Student: The target is a DUF7661 domain-containing protein from Gammaproteobacteria, possibly just one domain of it: MRLFFNVFGNKMSVERKGEEWLLYQESDTSIRRRVYDIYIPSDIDCDQLAQYLADMYHENATERFSSVEKIKP

The starting design is a 74-residue minibinder: SKREAMALFRRLKSLFKEKGIDTSGLSRYEKNAYDLVKNYGAEEFSEIFDGIPAKKQANVIRNFRDLLRAVLAQ

Co-folded model of the target and the binder:
Amino acid sequence: MRLFFNVFGNKMSVERKGEEWLLYQESDTSIRRRVYDIYIPSDIDCDQLAQYLADMYHENATERFSSVEKIKP
Amino acid sequence: SKREAMALFRRLKSLFKEKGIDTSGLSRYEKNAYDLVKNYGAEEFSEIFDGIPAKKQANVIRNFRDLLRAVLAQ
């Protein structure tokens, strides 16, 4: 299961693998990159991921991008 | 620096073995640091740290320092 997010203008994805959430930086031009500096606890539900990312990345908020939104792949 | 990051990581890991850690009062960034130390081994984290962008590496180190301060205050 992979979910895609617009994280304050930054396209990211979260993948469930076993009991882990894997966080990736997406790219239109290159291979996605695993993000390791943010850990997503295994007990965060799918419907909580956008808010969790918003909390962890809140410093990146701008007037143009003021929230984290789930998006299409 | 990486040397500082790994020293903090190992120090925190050792403290986690010595005593129970109360996570309920930790900030979101301190909880993130706790999870990194809890869920990775030192050799594994050494490799992971090299792959983190330099700007984010500074944040990781700061969060390890903050976590250490919080744990020692308990």

What does the target's site look like?

Tutor: It combines a loop carrying Y36, D37, I38 and Y39 with a helix carrying D55, M56 and H58. The binder's second helix spans both, while its I48, I52 and K56 meet the loop. Every structure and binding effect discussed here is computed, not measured.

Student: Trial 1 makes the mutation F49->W in the binder's third helix. What happens?

Tutor: It is predicted to improve binding, and this variant becomes the incumbent, the best design so far and the base for further mutations. Neither side chain keeps a lasting contact with the target, so the contacts don't explain the gain.

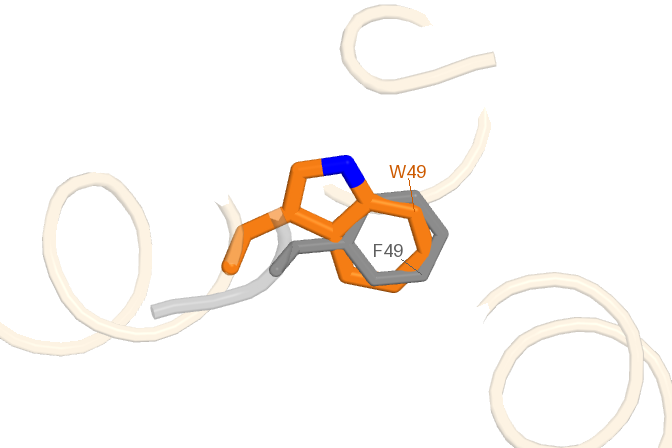
F49->W, with the old side chain gray and the new one orange; target residues, blue in close-ups, are too distant to appear. Only one of the repeated predictions is pictured each time, with dashes for its possible hydrogen bonds; the discussion ignores those that don't recur across predictions.

Student: Trial 2 pairs L36->M with N39->Q in the second helix. How does it fare?

Tutor: It comes out far behind in the prediction. In the incumbent, binder L36 grazes the target loop, and N39 rests against target Y39 and hydrogen-bonds to it. Longer side chains may fit poorly there, but the variant has no reliable placement on the target to inspect.

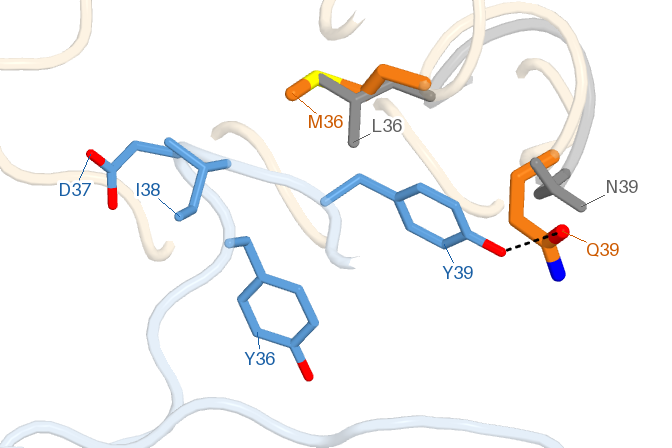
L36->M and N39->Q beside target Y36, D37, I38 and Y39.

Student: What about Y29->Q, in the same helix, in trial 3?

Tutor: That is a predicted loss. Binder Y29 lies against target M56 and H58 and hydrogen-bonds to H58, whereas glutamine only brushes M56. Binder V60 also loses its contact with target D37. The likely cost is giving up the ring's broad surface and the hydrogen bond with nothing in return.

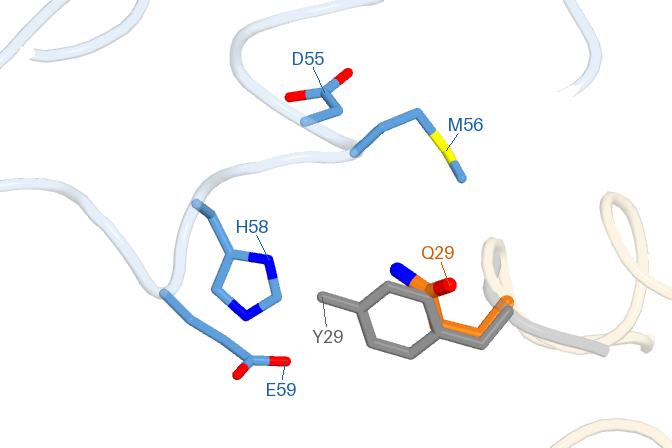
Y29->Q near target D55, M56, H58 and E59.

Student: Trial 4 combines Y29->H, L36->F, I48->S and K56->F across three helices. What is the result?

Tutor: The calculation strongly disfavors it. The mutations alter binder Y29 on the target helix, I48 on target Y36, K56 on target D37, and L36 at the edge of the loop. No dependable new contacts emerge, so the blame can't be divided.

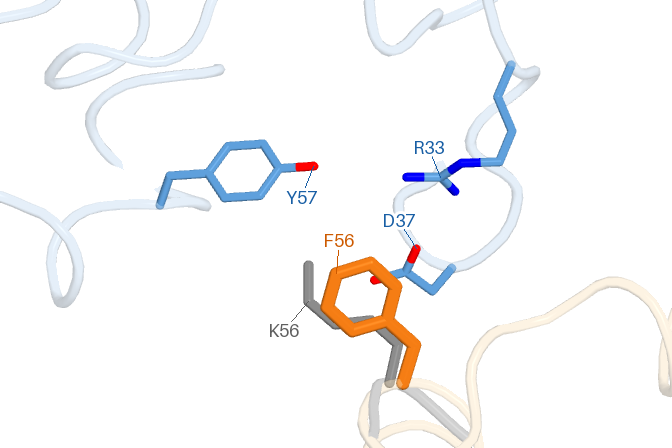
K56->F overlaid on the earlier pose, with target R33, D37 and Y57.

Student: And trial 5, with L36->E and N39->I?

Tutor: It is predicted to bind much worse, and its position on the target is uncertain. Glutamate might be repelled by nearby target D37, and isoleucine's side chain can't make the hydrogen bond that binder N39 makes to target Y39. Either could matter.

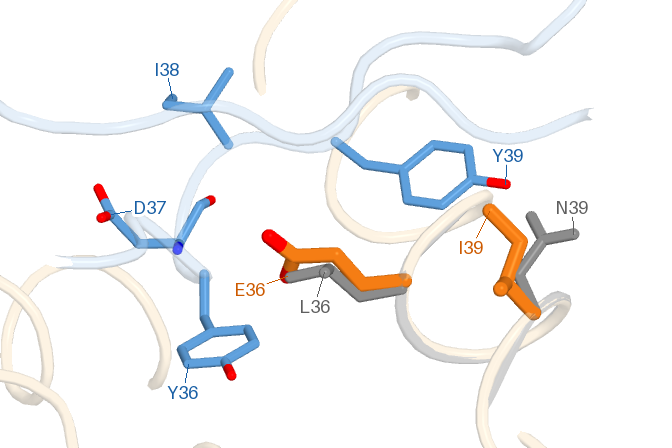
L36->E and N39->I overlaid on the earlier pose, with target Y36 through Y39.

Student: Trial 6 brings R28->K, D35->T, Y40->G and I52->V. How does that compare?

Tutor: It is a large predicted loss, with no trustworthy complex. In the incumbent, R28 hydrogen-bonds to target H58 and the D55 backbone. Binder D35 leans on target Y39, binder I52 covers target Y36 and D37, and binder Y40 skims the target loop. Smaller side chains could thin several of these contacts at once.

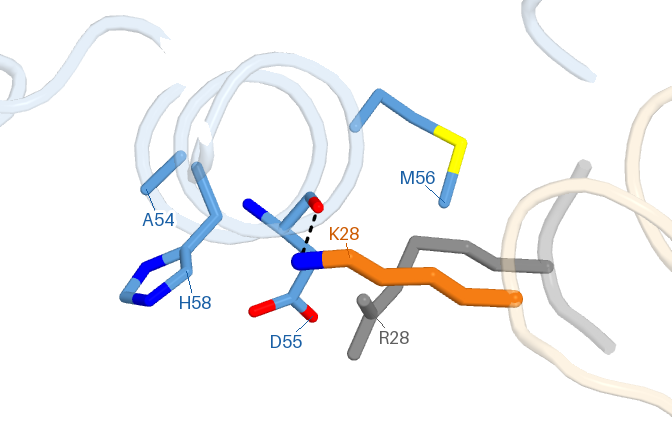
R28->K beside target A54, D55, M56 and H58.

Student: What do N39->V and I52->W do in trial 7?

Tutor: They are predicted to impair binding severely. Valine can't reproduce the side-chain hydrogen bond to target Y39, and tryptophan may be too bulky where the binder's loop meets target Y36 and D37. Both are inferences, since the variant finds no convincing fit.

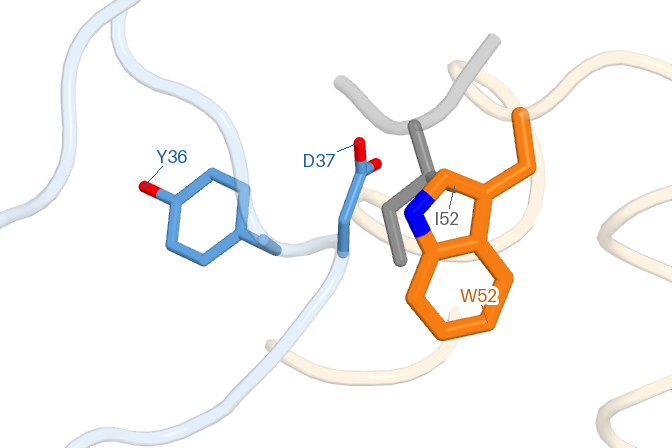
I52->W next to target Y36 and D37.

Student: Trial 8 has L36->W, G51->E, P53->Q and K56->H. Where does it land?

Tutor: Far behind in the prediction, without a settled binding position. Of the original binder residues, only K56 makes a firm contact, with target D37. Histidine would remove most of the positive charge beside that acid, while tryptophan might crowd the target loop.

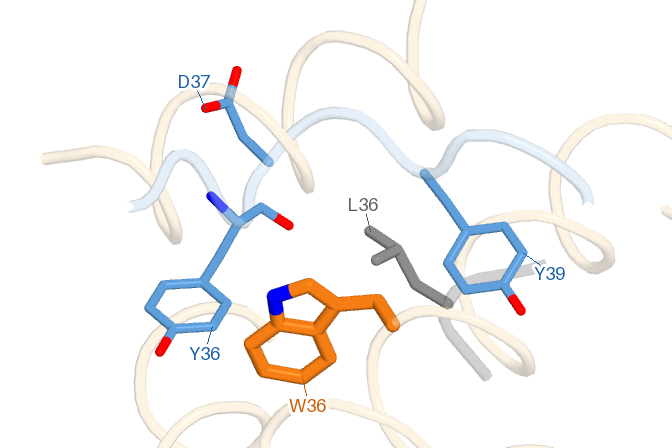
L36->W overlaid on the earlier pose, with target Y36, D37 and Y39.

Student: In trial 9, the second helix takes N32->D and L36->R. What follows?

Tutor: The pair is heavily disfavored by the calculation. Binder N32 hydrogen-bonds to the backbone of target D37 and Y39 and nestles against target I38 and M56. Aspartate has a similar shape but adds a charge and loses the amide's hydrogen-bond donor. That could explain why no credible complex appears, though so could the long, charged arginine.

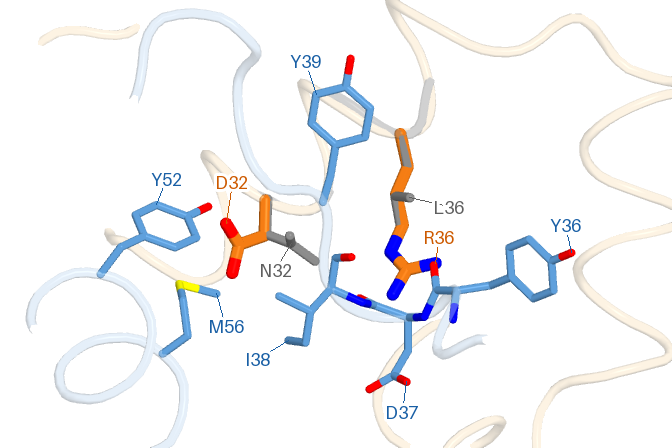
N32->D and L36->R overlaid on the earlier pose, with target Y36 through Y39, Y52 and M56.

Student: How about trial 10, with R28->L, Y29->L, N32->R and I48->A?

Tutor: Binding is predicted to be much worse. The leucines can't supply the side-chain hydrogen bonds to the target helix, arginine probably overfills the space of binder N32, and alanine offers target Y36 less surface. The new arrangement is too uncertain to separate these effects.

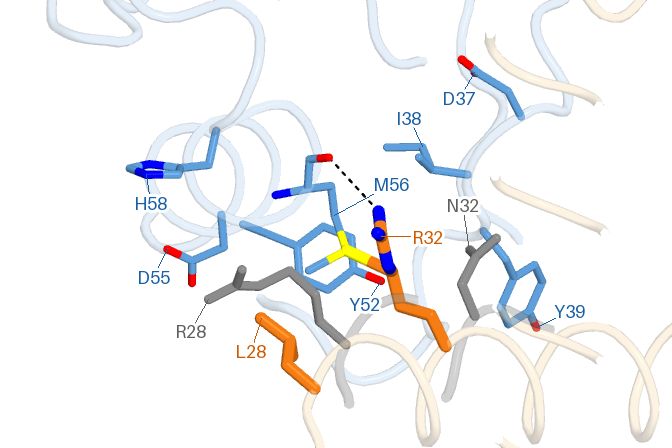
N32->R and R28->L among target D37, I38, Y39, Y52, D55, M56 and H58.

Student: Trial 11 puts N39->H in the second helix and G51->L in the third. What happens?

Tutor: This is a large predicted gain, and both mutations enter the incumbent. Binder H39 still lies against target Y39, though without the hydrogen bond, and binder N32 loses its contact with target I38. Where glycine made no steady contact, L51 now rests on target Y36. Leucine's nonpolar surface suits an aromatic ring, which plausibly helps, but this trial can't credit either mutation alone.

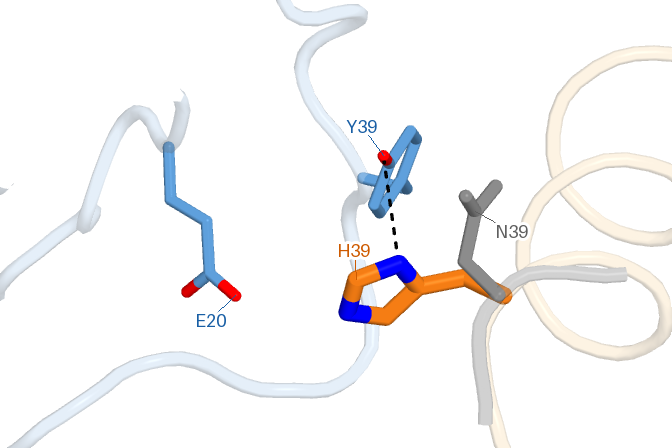
N39->H beside target E20 and Y39.

Student: What of H39->W and I48->W in trial 12?

Tutor: They are predicted to impair binding greatly, leaving no well-defined complex. Binder H39 and I48 already sit against target Y39 and Y36, respectively, so there may be no room for a double ring at one or both positions.

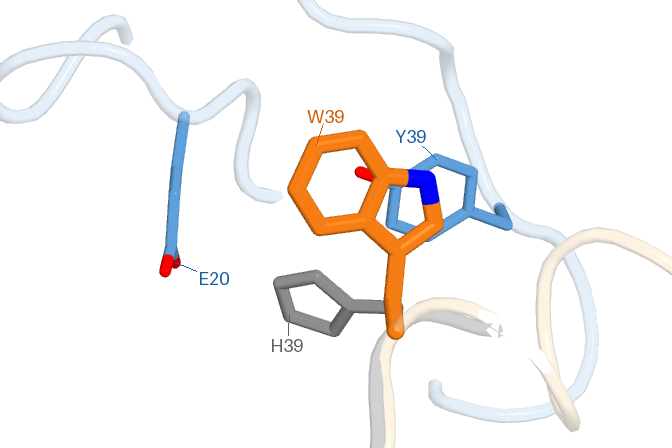
H39->W overlaid on the earlier pose, with target E20 and Y39.

Student: Trial 13 makes N32->G, Y40->D, I48->Q and I52->A. How does it do?

Tutor: It comes out far behind in the prediction, and the binder sits differently. G32 keeps none of asparagine's hydrogen bonds. Binder D40 now bonds to the backbone of target R34, Q48 leaves target Y36 for target Y24 and R32, and A52 moves to target I31. These new contacts apparently don't make up for the original ones.

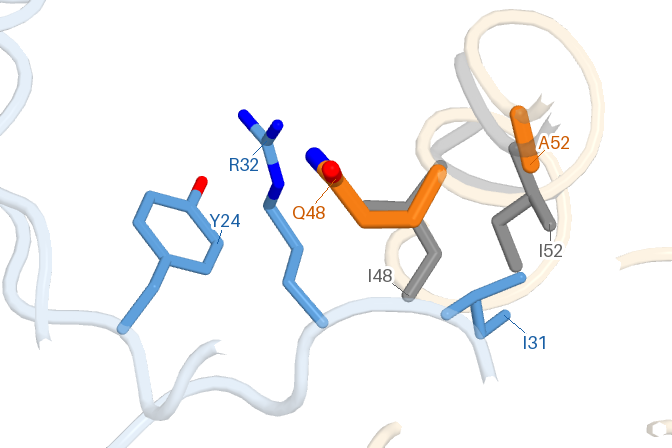
I48->Q and I52->A near target Y24, I31 and R32, with the old binder overlaid on the new pose.

Student: And D35->E with L51->E, in trial 14?

Tutor: The calculation disfavors them. Binder E35 still meets target Y39, E51 still meets target Y36, and binder L36 gains a contact with target Y39. Contacts alone don't explain the loss. Perhaps a charged glutamate is a poorer neighbor for the tyrosine ring than leucine.

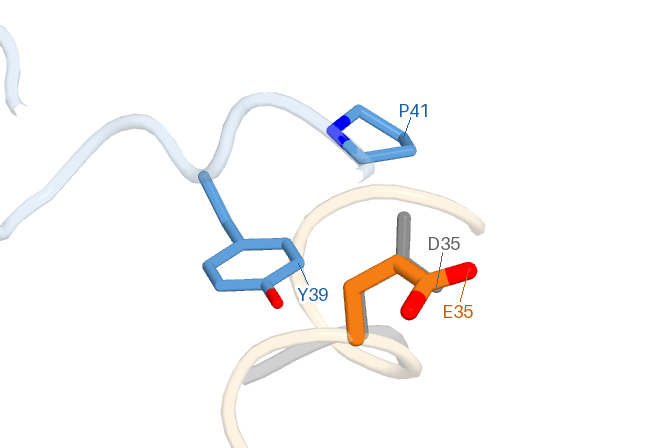
D35->E alongside target Y39 and P41.

Student: Trial 15 combines R28->K, I48->V, L51->F and K56->F. What is the outcome?

Tutor: A large predicted loss. Binder K28 keeps the hydrogen bond to the target D55 backbone but loses arginine's contacts with target M56 and H58. Otherwise much survives: V48 and F51 touch target Y36, F51 adds a backbone hydrogen bond with target R33, and F56 touches target D37. Reduced contact with the target helix and the missing positive charge beside D37 are possible causes.

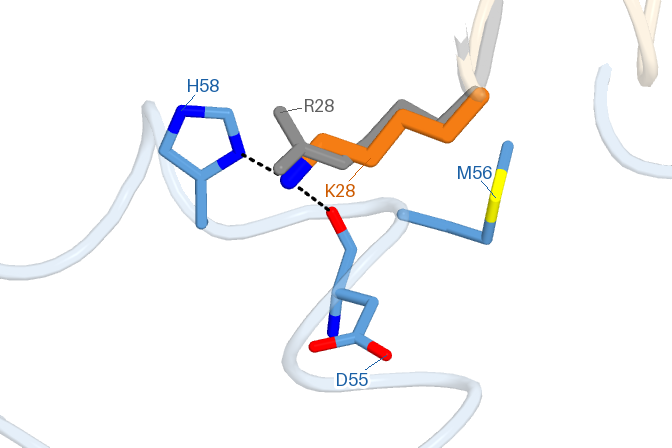
R28->K with target D55, M56 and H58.

Student: Trial 16 combines S1->G, S14->K, R28->M and Y40->W. What is the outcome here?

Tutor: It is favored by the calculation, and the incumbent takes all four. Binder M28 gives up arginine's hydrogen bonds but lies along target D55 and M56. In a binder loop, W40 settles against target Y36, which tyrosine only grazed. Positions 1 and 14 make no steady target contact before or after. Better nonpolar packing is a reasonable explanation, although no mutation is isolated.

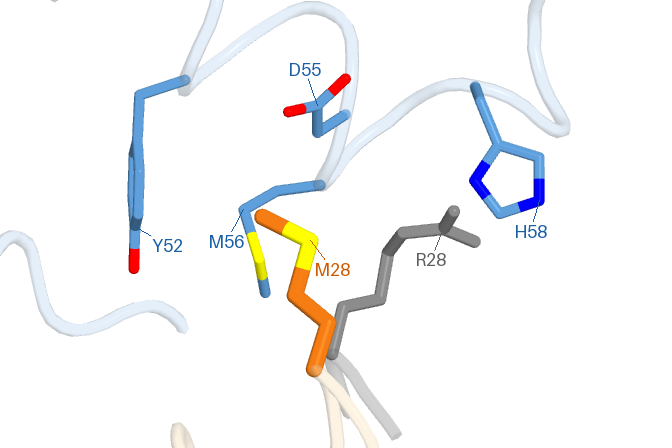
R28->M with target Y52, D55, M56 and H58.

Student: What do Y29->K and H39->N give in trial 17?

Tutor: Predicted binding is essentially unchanged, so the incumbent stays. Binder K29 trades tyrosine's contacts for a hydrogen bond to the target M56 backbone and a salt bridge with target E59. N39 recovers its hydrogen bond to target Y39. Binder N32 and L36 gain contacts with the target loop, while M28 loses target D55. The mutations may each be neutral, or they may offset one another.

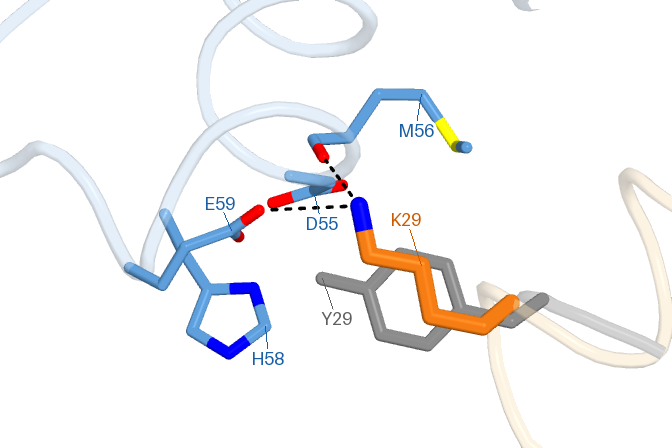
Y29->K near target D55, M56, H58 and E59.

Student: Trial 18 pairs N32->Q with K56->H. How does that go?

Tutor: The variant is predicted to bind far worse and can't be placed reliably. Glutamine keeps the amide, but its extra carbon may misalign the hydrogen bonds to the backbone of target D37 and Y39. Losing the lysine beside D37 may also contribute.

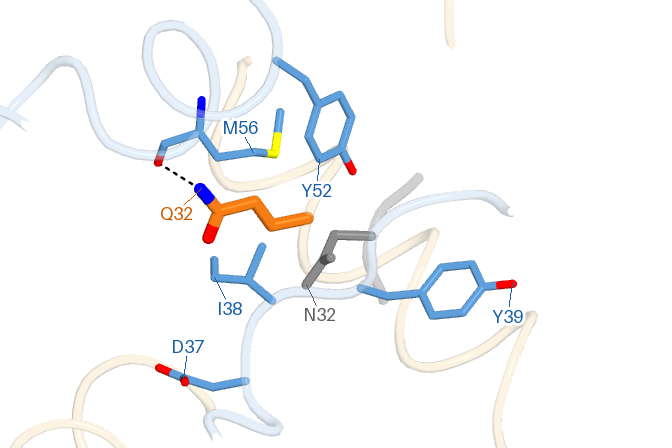
N32->Q among target D37, I38, Y39, Y52 and M56.

Student: And trial 19, with P53->L in a binder loop and K56->M in the fourth helix?

Tutor: It is strongly disfavored by the calculation, with no clear bound arrangement. Binder P53 only brushes target R33, but its rigidity may shape the loop holding I52. Methionine has roughly lysine's reach, yet offers target D37 no opposite charge.

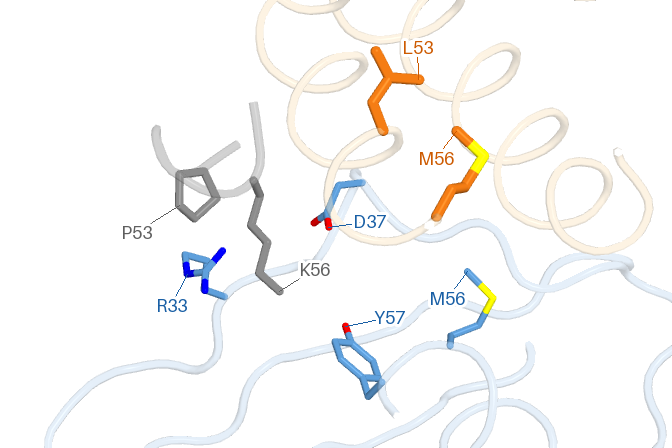
K56->M and P53->L overlaid on the earlier pose, with target R33, D37, M56 and Y57.

Student: Which design is best overall?

Tutor: The incumbent from trial 16, carrying S1->G, S14->K, R28->M, N39->H, Y40->W, F49->W and G51->L. It is predicted to bind far better than the start, with a confidently modelled interface.

Its sequence is: GKREAMALFRRLKKLFKEKGIDTSGLSMYEKNAYDLVKHWGAEEFSEIWDLIPAKKQANVIRNFRDLLRAVLAQ

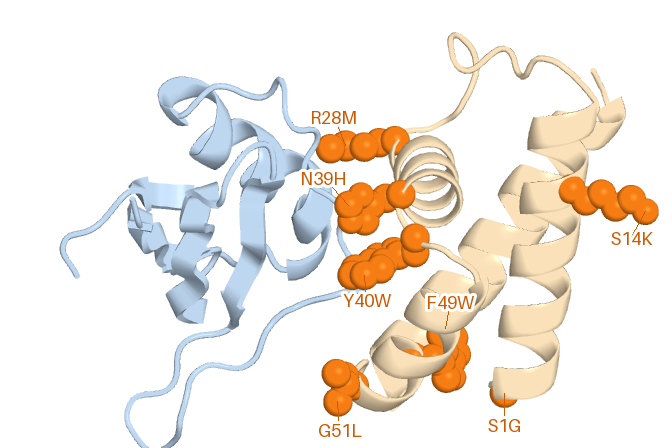
The whole final complex, with the target pale blue, the binder pale orange and side chains that differ from the start as orange spheres.

Student: So what does this target want from a binder?

Tutor: The predictions favor nonpolar side chains around target Y36, here binder W40, I48, L51 and I52. They favor keeping binder N32, a short amide bonded to the target loop's backbone, and a positive K56 beside target D37, which binder I52 and V60 also touch. Target Y39 is served by binder D35 with histidine or asparagine at 39. Against the target helix, binder M28 and Y29 provide packing, and a replacement at 29 seems to need contacts of its own.

The calculation disfavors every variant that changes binder N32, L36, I48, I52 or K56. Those mutations always come with others, so each position's share is uncertain. On balance, the predictions favor leaving that core intact, avoiding added charge or bulk within it, and extending nonpolar contact at its edge, around target Y36.